# Side-chain requirements of a minibinder against a manganese transport regulator

The surface covered by this 72-residue minibinder was a largely helical face of the manganese transport regulator from the Terrabacteria group, where leucines and arginines lay side by side, bordered by loops. All structures and binding effects described here were model predictions, and experiments might show otherwise.

Target sequence: MSADADPLITPAMRDYLKAIYRLGRTGEPVATQHLAESLSVSPPSVTSMAKRLDVLGLVRHARYHGVALTPAGELVALRAIRRCRLIERYLVETLGYASEEVHAEAQRLEHHVSEELAARIAAALGLRAVTSGGGASVASTGTGGAGAEER

Starting binder: MKKKKYTDEQLEIAVLYYIDIYLPGYEPGSPGFKEFLKDDEKMERFVEEAFEKRYDDPKLVERVLKVLKRLA

Predicted complex (target, then binder):
Amino acid sequence: MSADADPLITPAMRDYLKAIYRLGRTGEPVATQHLAESLSVSPPSVTSMAKRLDVLGLVRHARYHGVALTPAGELVALRAIRRCRLIERYLVETLGYASEEVHAEAQRLEHHVSEELAARIAAALGLRAVTSGGGASVASTGTGGAGAEER
Amino acid sequence: MKKKKYTDEQLEIAVLYYIDIYLPGYEPGSPGFKEFLKDDEKMERFVEEAFEKRYDDPKLVERVLKVLKRLA
Repeated sequence: MSADADPLITPAMRDYLKAIYRLGRTGEPVATQHLAESLSVSPPSVTSMAKRLDVLGLVRHARYHGVALTPAGELVALRAIRRCRLIERYLVETLGYASEEVHAEAQRLEHHVSEELAARIAAALGLRAVTSGGGASVASTGTGGAGAEER
Repeated sequence: MKKKKYTDEQLEIAVLYYIDIYLPGYEPGSPGFKEFLKDDEKMERFVEEAFEKRYDDPKLVERVLKVLKRLA
């Protein structure tokens, strides 16, 4: 389906990338202490994860300077944020959730929604997958095809 | 990474993701999308809010417009 179908990118990594995106909106590196507080994890855990993400080319991690997204890492973060927002839209528009309740529910669900379900949710909202051929192409990793039909 | 730049393909994907996140209903191909593209002030604010704070790219507005025209 997409670049983040990479089996090496875990849900925890996506949470990190989203946090780095949100905390570093001005483009400055995010301090490991700030990430640790935001994610409720220890500073050594942040350092360990940042090194793994650096190896994958998703961040630049420099000792004493913090963590910043690469362009590839930013796309992974944006895709994950988009996924949560599409779940929210589906819950509101199709299942009648109140707007003030929906974000918490979407956050509870996002790590349990499969790539296939996320693609079907996007299709139900009238959004074609960015990299797949309409609603029919949800089966294979990296499937090419007509992008979403944007209307 | 204060001076990172997307490739043109990466920027297209980022723009599409950003529209889906923040501008539901304004997808490429809609009447509203074409009017949005003609309003330079709204376009510059979109670029500023979505991308410019992360980049030091003086041609970012021009690059985003090229992407959006390809999507129209």

The binder's first helix lay along target Leu75, Leu78, Arg79, Ile81 and Arg82. Its N-terminal loop reached target Arg60 and Pro71, while its third helix met target Tyr21, Arg25 and Glu74. Each round made two swaps in the parent sequence, the best design up to that point, and was judged against it.

## The first helix and its flanks

The first round changed binder Tyr17 to Phe and Pro28 to Glu. Tyr17 had rested against target Leu78, Arg79, Arg82 and Val130, whereas Pro28 had no lasting contact. Carrying these swaps, the modelled complex appeared far less stable. Phe17 kept the same neighbours, but the binder shifted and its Lys4 met target Thr70. The missing hydroxyl or the loss of a loop-stiffening proline may have mattered; the contacts did not settle it.

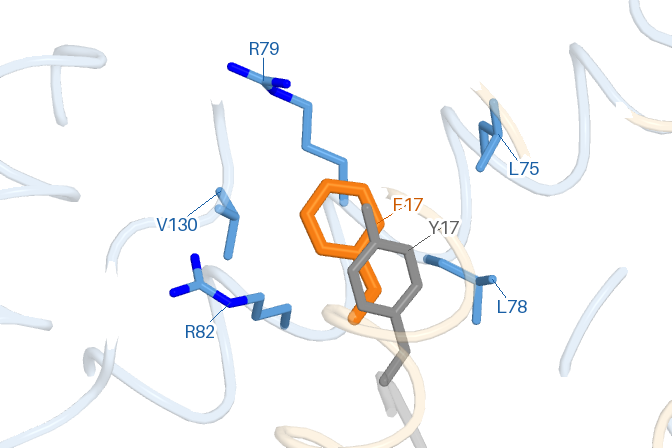
Binder Tyr17 to Phe near target Leu78, Arg79, Arg82 and Val130, with the old side chain gray, the new one orange and target residues blue. Here and below, any dashes link polar atoms that lie close in one sampled model; some don't hold up in repeat predictions, and the text doesn't count them.

Next came binder Ile13 to Gly and Tyr18 to Asn. Ile13 had leaned on target Leu75, and Tyr18 had grazed target Tyr21. When introduced, the pair was predicted to impair binding severely, and no reliable placement emerged. Glycine offers no side chain to cover a leucine and tends to destabilize helices, making it a plausible cause.

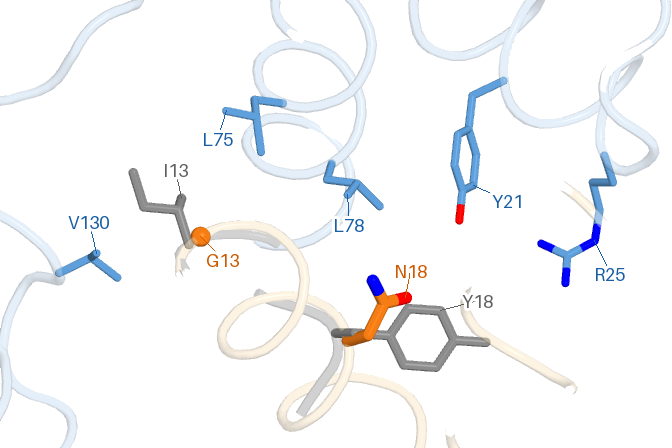
Binder Ile13 to Gly and Tyr18 to Asn, laid onto the earlier pose near target Tyr21 and Leu75.

Binder Tyr17 to Asn, at the contact with target Leu78, Arg79, Arg82 and Val130, was combined with Pro28 to Val outside the interface. The prediction was probably a much worse binder, with an uncertain position. A short amide could hardly replace a ring spanning leucine, valine and the aliphatic stems of arginines, although the proline was again lost too.

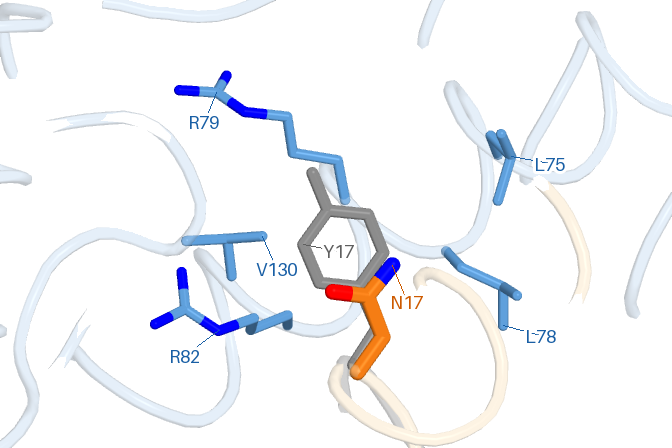
Binder Tyr17 to Asn, laid onto the earlier pose near target Leu78, Arg79, Arg82 and Val130.

The same binder site then went from Tyr17 to Glu, alongside Lys53 to His, where the lysine had brushed target Thr26. The computed complex appeared far less stable and had no dependable arrangement. Despite the nearby arginines, a carboxylate seemed a poor substitute for an aromatic surface.

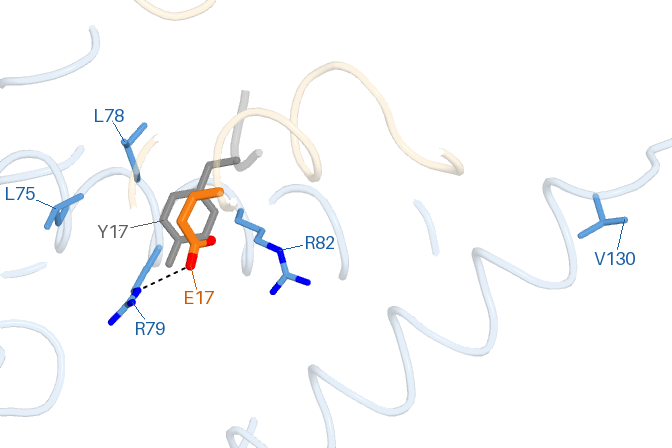
Binder Tyr17 to Glu near target Leu78, Arg79, Arg82 and Val130.

Another round changed binder Ile21 to Gln and Tyr55 to Arg. Ile21 had nestled against target Leu78, Ile81 and Arg82, and Tyr55 had hydrogen-bonded to target Glu74. Together they sharply impaired predicted binding, leaving the docking unresolved. Glutamine may have put a polar group on a greasy patch, and arginine may not have reproduced the tyrosine's bond.

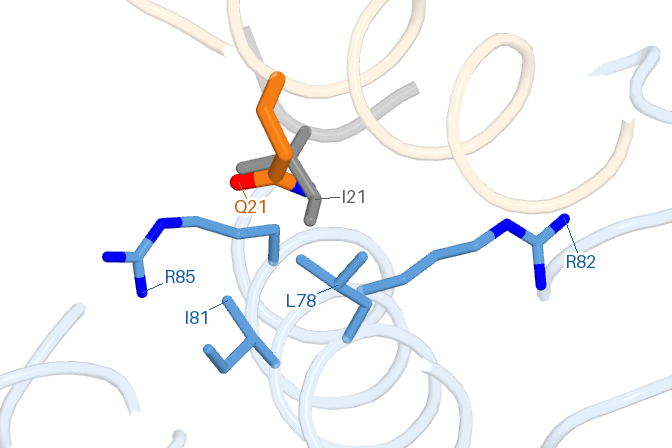
Binder Ile21 to Gln, laid onto the earlier pose near target Leu78, Ile81 and Arg82.

## The N-terminal loop and the surface around target Leu75

Binder Met1 to Tyr and Gln10 to Trp altered residues that had touched target Arg60 and Leu75, respectively. This was probably a much weaker binder in the prediction, and it could not be placed with confidence. Either rigid ring may have fitted poorly where a flexible chain had lain.

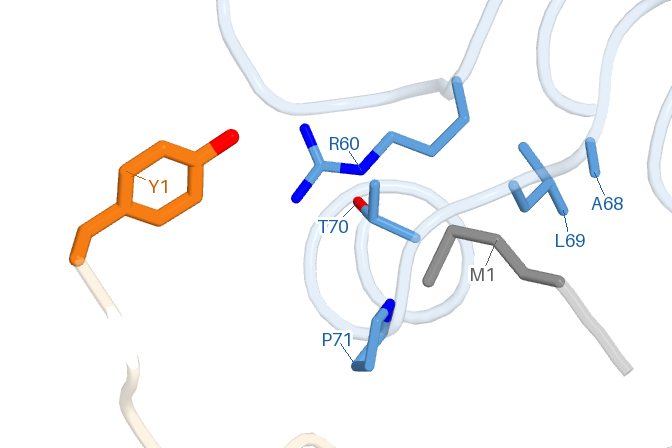
Binder Met1 to Tyr, laid onto the earlier pose near target Arg60, Leu69 and Pro71.

The following round made binder Ala14 to Leu and Glu27 to Pro. Ala14 had only skimmed target Leu75 and Leu78, while Glu27 had lain against target Leu127. With both swaps, the modelled complex appeared less stable. Leu14 pressed against target Glu74, Leu75 and Leu78, and binder Tyr18 engaged target Tyr21 and Leu78. However, binder Tyr6 left target Leu75, and Pro27 gave up Leu127 for a faint touch on Gly126. These losses may have outweighed the added packing.

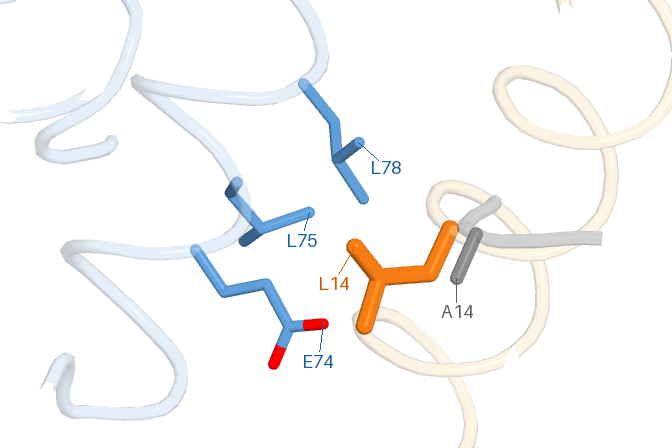
Binder Ala14 to Leu near target Glu74, Leu75 and Leu78.

The same lightly engaged binder site was changed from Ala14 to Ile, together with Lys2 to Tyr, which lay off the interface. The pair had essentially no effect on predicted binding. Ile14 reached target Glu74, Leu75 and Leu78, and Tyr2 stayed free. The binder shifted, its Lys4 losing a hydrogen bond to the backbone of target Leu69 and its Tyr6 losing Leu75. Bulk at position 14 seemed to trade one contact for another.

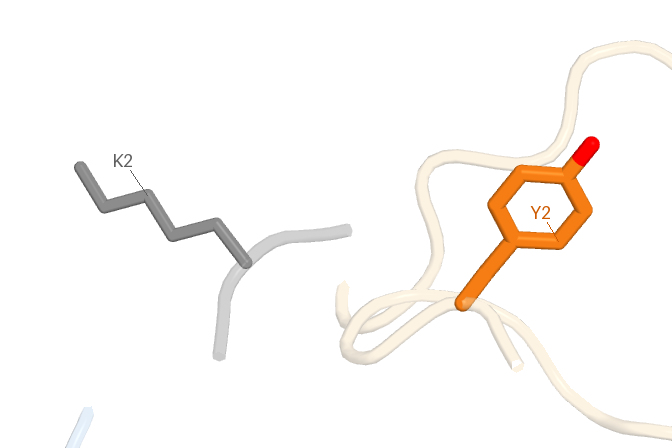
Binder Lys2 to Tyr, with the old binder laid onto the new pose and no target residue close enough to be drawn.

Binder Lys5 to Glu and Tyr6 to Phe followed. Lys5 had grazed target Pro71; Tyr6 had covered Pro71 and Leu75 and hydrogen-bonded to Glu74. The prediction was probably a better binder, and it became the parent sequence. Glu5 remained marginal, while Phe6 lay against target Pro71 and Glu74. Binder Lys4 lost its bond to target Leu69, but binder Tyr18 now met target Tyr21 and hydrogen-bonded to both it and Glu74. Removing the hydroxyl may have freed Glu74 for other partners, though neither swap was tested alone.

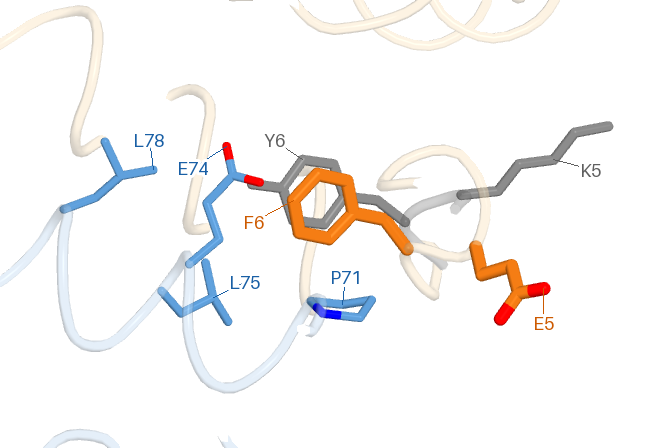
Binder Tyr6 to Phe and Lys5 to Glu near target Pro71, Glu74 and Leu75.

## The region around target Tyr21 and Glu74

In this parent, binder Tyr17 to Ala was paired with Arg54 to Asn. Tyr17 still spanned target Leu78, Arg79, Arg82 and Val130. Arg54 lay against target Tyr21, hydrogen-bonded to the backbone of Tyr21 and Gly24, and formed a salt bridge with Glu74. The computed complex appeared far less stable, without a trustworthy placement. Shortening both side chains presumably weakened separate anchors at once.

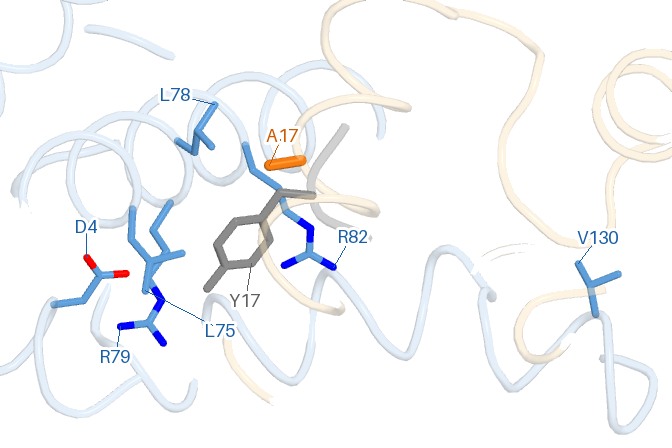
Binder Tyr17 to Ala near target Leu78, Arg79, Arg82 and Val130.

Binder Glu27 to Val and Arg54 to Gly addressed the contact with target Leu127 and the network around target Tyr21, Gly24 and Glu74. Their introduction impaired predicted binding. Val27 merely brushed target Gly126, and Gly54 held no lasting contact. As the binder moved, its Tyr18 lost target Tyr21 and its Tyr55 lost Glu74. A new backbone hydrogen bond between binder Glu49 and target Arg25 apparently could not compensate.

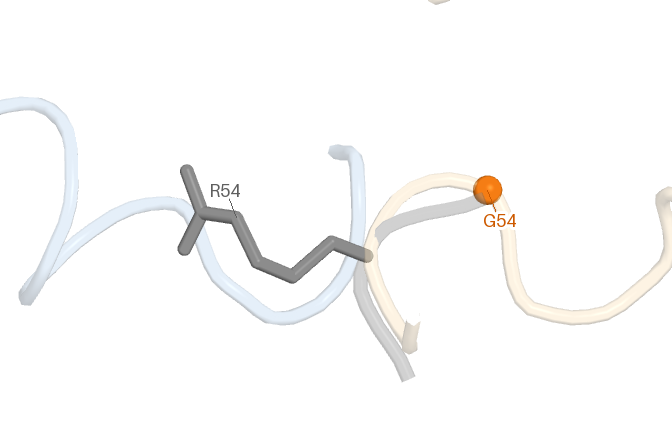
Binder Arg54 to Gly, with the old binder laid onto the new pose and no target residue close enough to be drawn.

The next round combined binder Tyr18 to Asn with Leu37 to Val. Tyr18 had hydrogen-bonded to target Tyr21 and Glu74 and rested on Tyr21 and Leu78; Leu37, in the second helix, had no steady partner on the target. The result was predicted to be a better binder and became the parent sequence. Asn18 only skimmed target Tyr21 and Leu78, and Val37 stayed off the interface, but binder Glu49 gained a salt bridge with target Arg25. A smaller side chain may have let the third helix settle closer, or Val37 may have adjusted the fold. Tolerance of Asn18 here also pointed to Gly13 as the likelier problem in the second round.

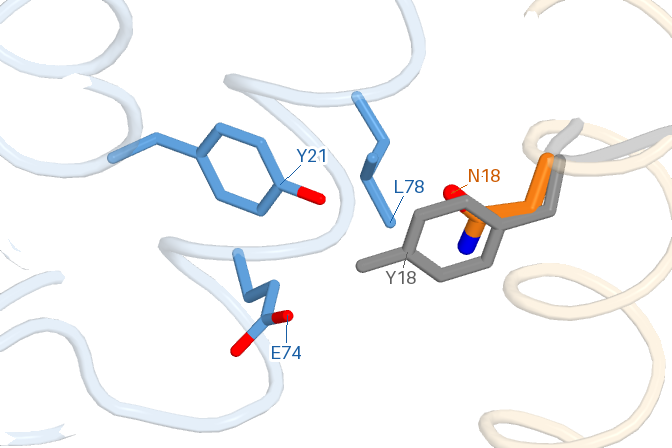
Binder Tyr18 to Asn near target Tyr21, Glu74 and Leu78.

## The patch around target Arg82 and the loop bearing Arg25

Binder Asp20 to Ala and Glu27 to Met changed two acidic residues, the first salt-bridged to target Arg82 and the second resting on Leu127. Carrying them, the modelled complex appeared far less stable, and its geometry was uncertain. Removing negative charge from beside an arginine-rich face was a likely reason.

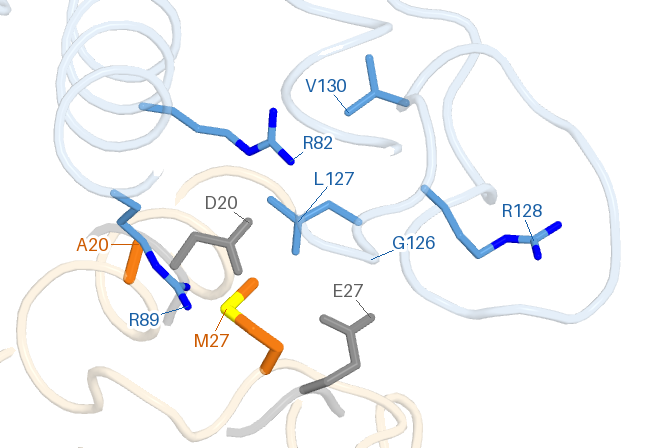
Binder Glu27 to Met and Asp20 to Ala near target Arg82, Arg89 and Leu127.

Binder Ile21 to Trp and Tyr22 to Trp came next. Ile21 now touched target Ile81 and Arg82, while Tyr22 lightly met target Tyr21 and Arg25. The swaps greatly impaired predicted binding, and no convincing docking was found. Adjacent indole rings may have been too bulky for the space.

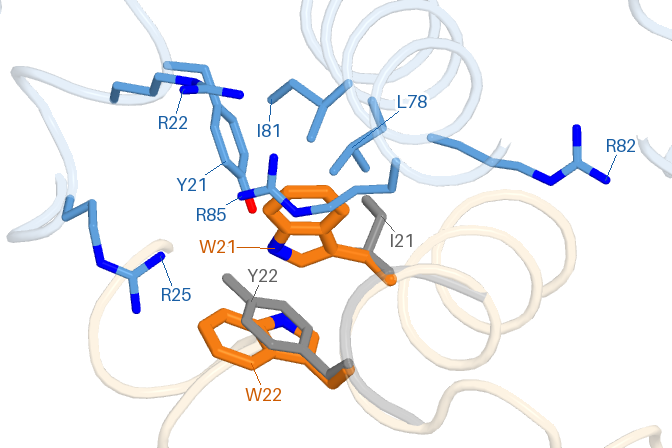
Binder Ile21 to Trp and Tyr22 to Trp, laid onto the earlier pose near target Tyr21, Arg25, Ile81 and Arg82.

Binder Lys4 to Arg and Ile21 to Val involved the contacts with target Pro71 and with Ile81 and Arg82, respectively. The prediction was probably a much worse binder. Arg4 scarcely reached Pro71, and Val21 kept Arg82 but lost Ile81. Binder Phe6 gained target Leu75, while binder Glu49 lost its salt bridge to target Arg25. Valine, one carbon shorter, seemed unable to fill the isoleucine's place.

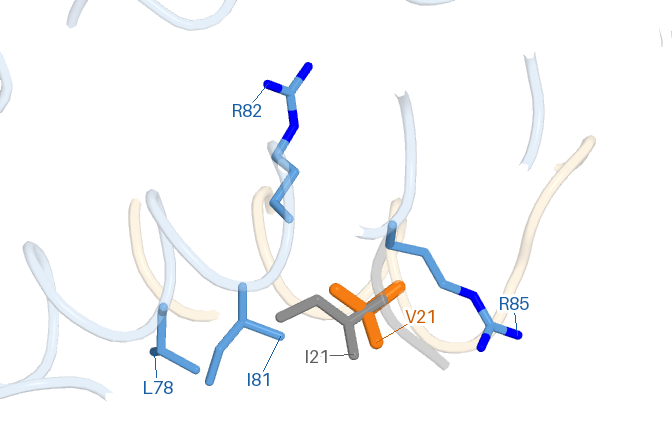
Binder Ile21 to Val near target Leu78, Ile81 and Arg82.

Binder Ile21 to Leu, again beside target Ile81 and Arg82, was joined by Glu49 to Phe at the salt bridge with target Arg25. The computed complex appeared far less stable and lacked a reliable arrangement. Leucine branches differently from isoleucine and may have fitted poorly, but phenylalanine's inability to form the salt bridge could equally have been responsible.

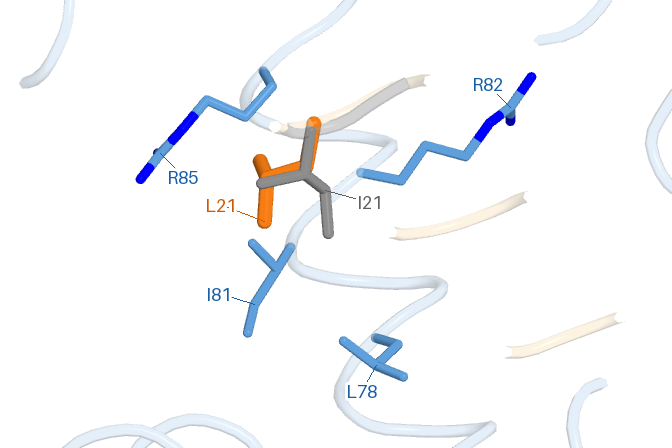
Binder Ile21 to Leu, laid onto the earlier pose near target Leu78, Ile81 and Arg82.

Binder Ile21 to Ala was then combined with Arg54 to Phe. Ile21 had covered target Ile81 and Arg82, and in this parent Arg54 had added backbone-to-backbone hydrogen bonds with target Arg25 and Gly27 to its network. Predicted binding was severely impaired, with no clear placement. Alanine probably left a gap, and a phenyl ring could supply neither arginine's charge nor its side-chain hydrogen bonds.

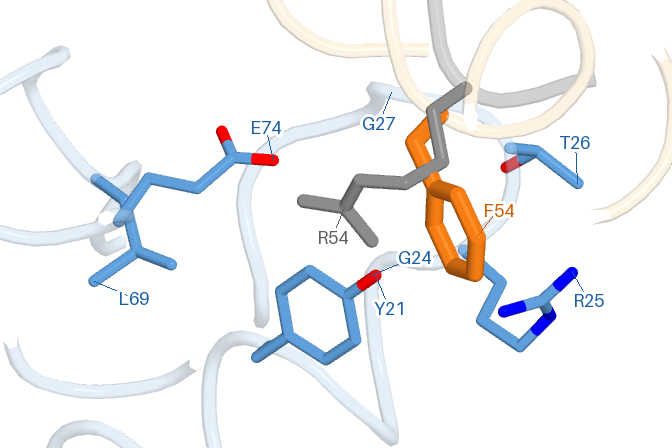
Binder Arg54 to Phe, laid onto the earlier pose near target Tyr21, Gly24, Arg25 and Glu74.

Binder Glu12 to Ser and Arg54 to Ser paired a site without lasting target contact with the arginine linking target Tyr21, the Arg25 loop and Glu74. This was predicted to be a much weaker binder, of uncertain position. Serine was probably too short to bridge those partners, although an effect of Ser12 on its helix could not be excluded.

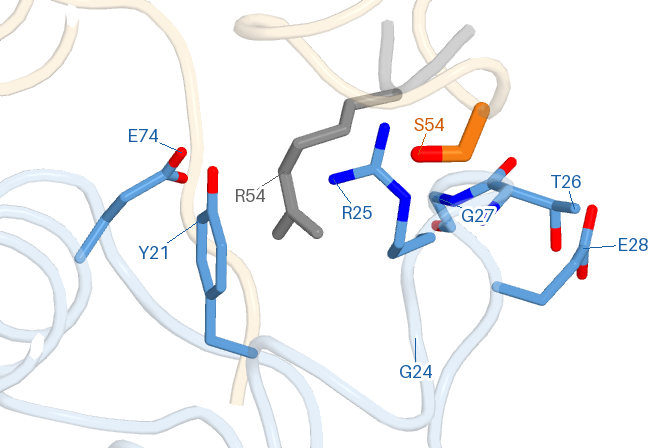
Binder Arg54 to Ser, laid onto the earlier pose near target Tyr21, Gly24, Arg25 and Glu74.

## What the target wants from a binder

The best design carried Lys5 to Glu, Tyr6 to Phe, Tyr18 to Asn and Leu37 to Val. It was predicted to bind far better than the start, through a confidently modelled interface.

Final binder: MKKKEFTDEQLEIAVLYNIDIYLPGYEPGSPGFKEFVKDDEKMERFVEEAFEKRYDDPKLVERVLKVLKRLA

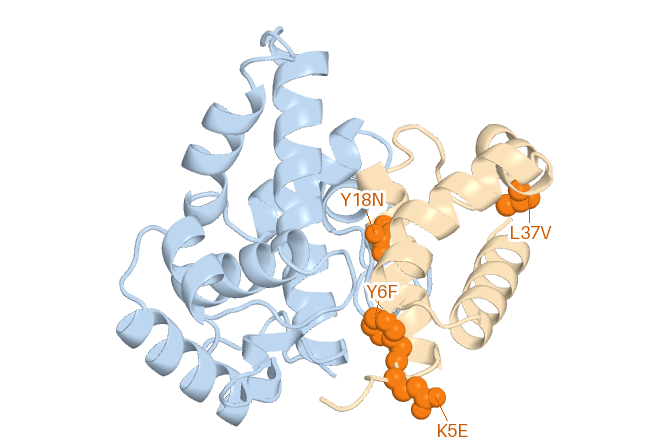
The whole final complex, with the target pale blue, the binder pale orange and side chains that differ from the start shown as orange spheres.

Because swaps came in pairs, individual preferences remained inferences. The predictions favored binder Tyr17 across target Leu78, Arg79, Arg82 and Val130, with its hydroxyl available for the hydrogen bond to target Asp4 seen in the final design. They favored isoleucine at binder position 21 against target Ile81 and Arg82, and a long, positive Arg54 linking target Glu74 to the backbone around Tyr21 and Gly24. Every variant that altered one of these positions fared worse.

Around these anchors, the predictions favored binder Asp20 and Glu49 opposite target Arg82 and Arg25, Glu27 beside target Leu127, hydrophobic Ile13 on target Leu75, and Tyr55 bonded to target Glu74. Phenylalanine suited binder position 6, and the smaller asparagine sufficed at 18. They argued against glycine at binder position 13, replacing Pro28, removing the interface acids, and adding bulk at positions 1 and 10 or 21 and 22, while a larger side chain at 14 brought more contact without any predicted gain.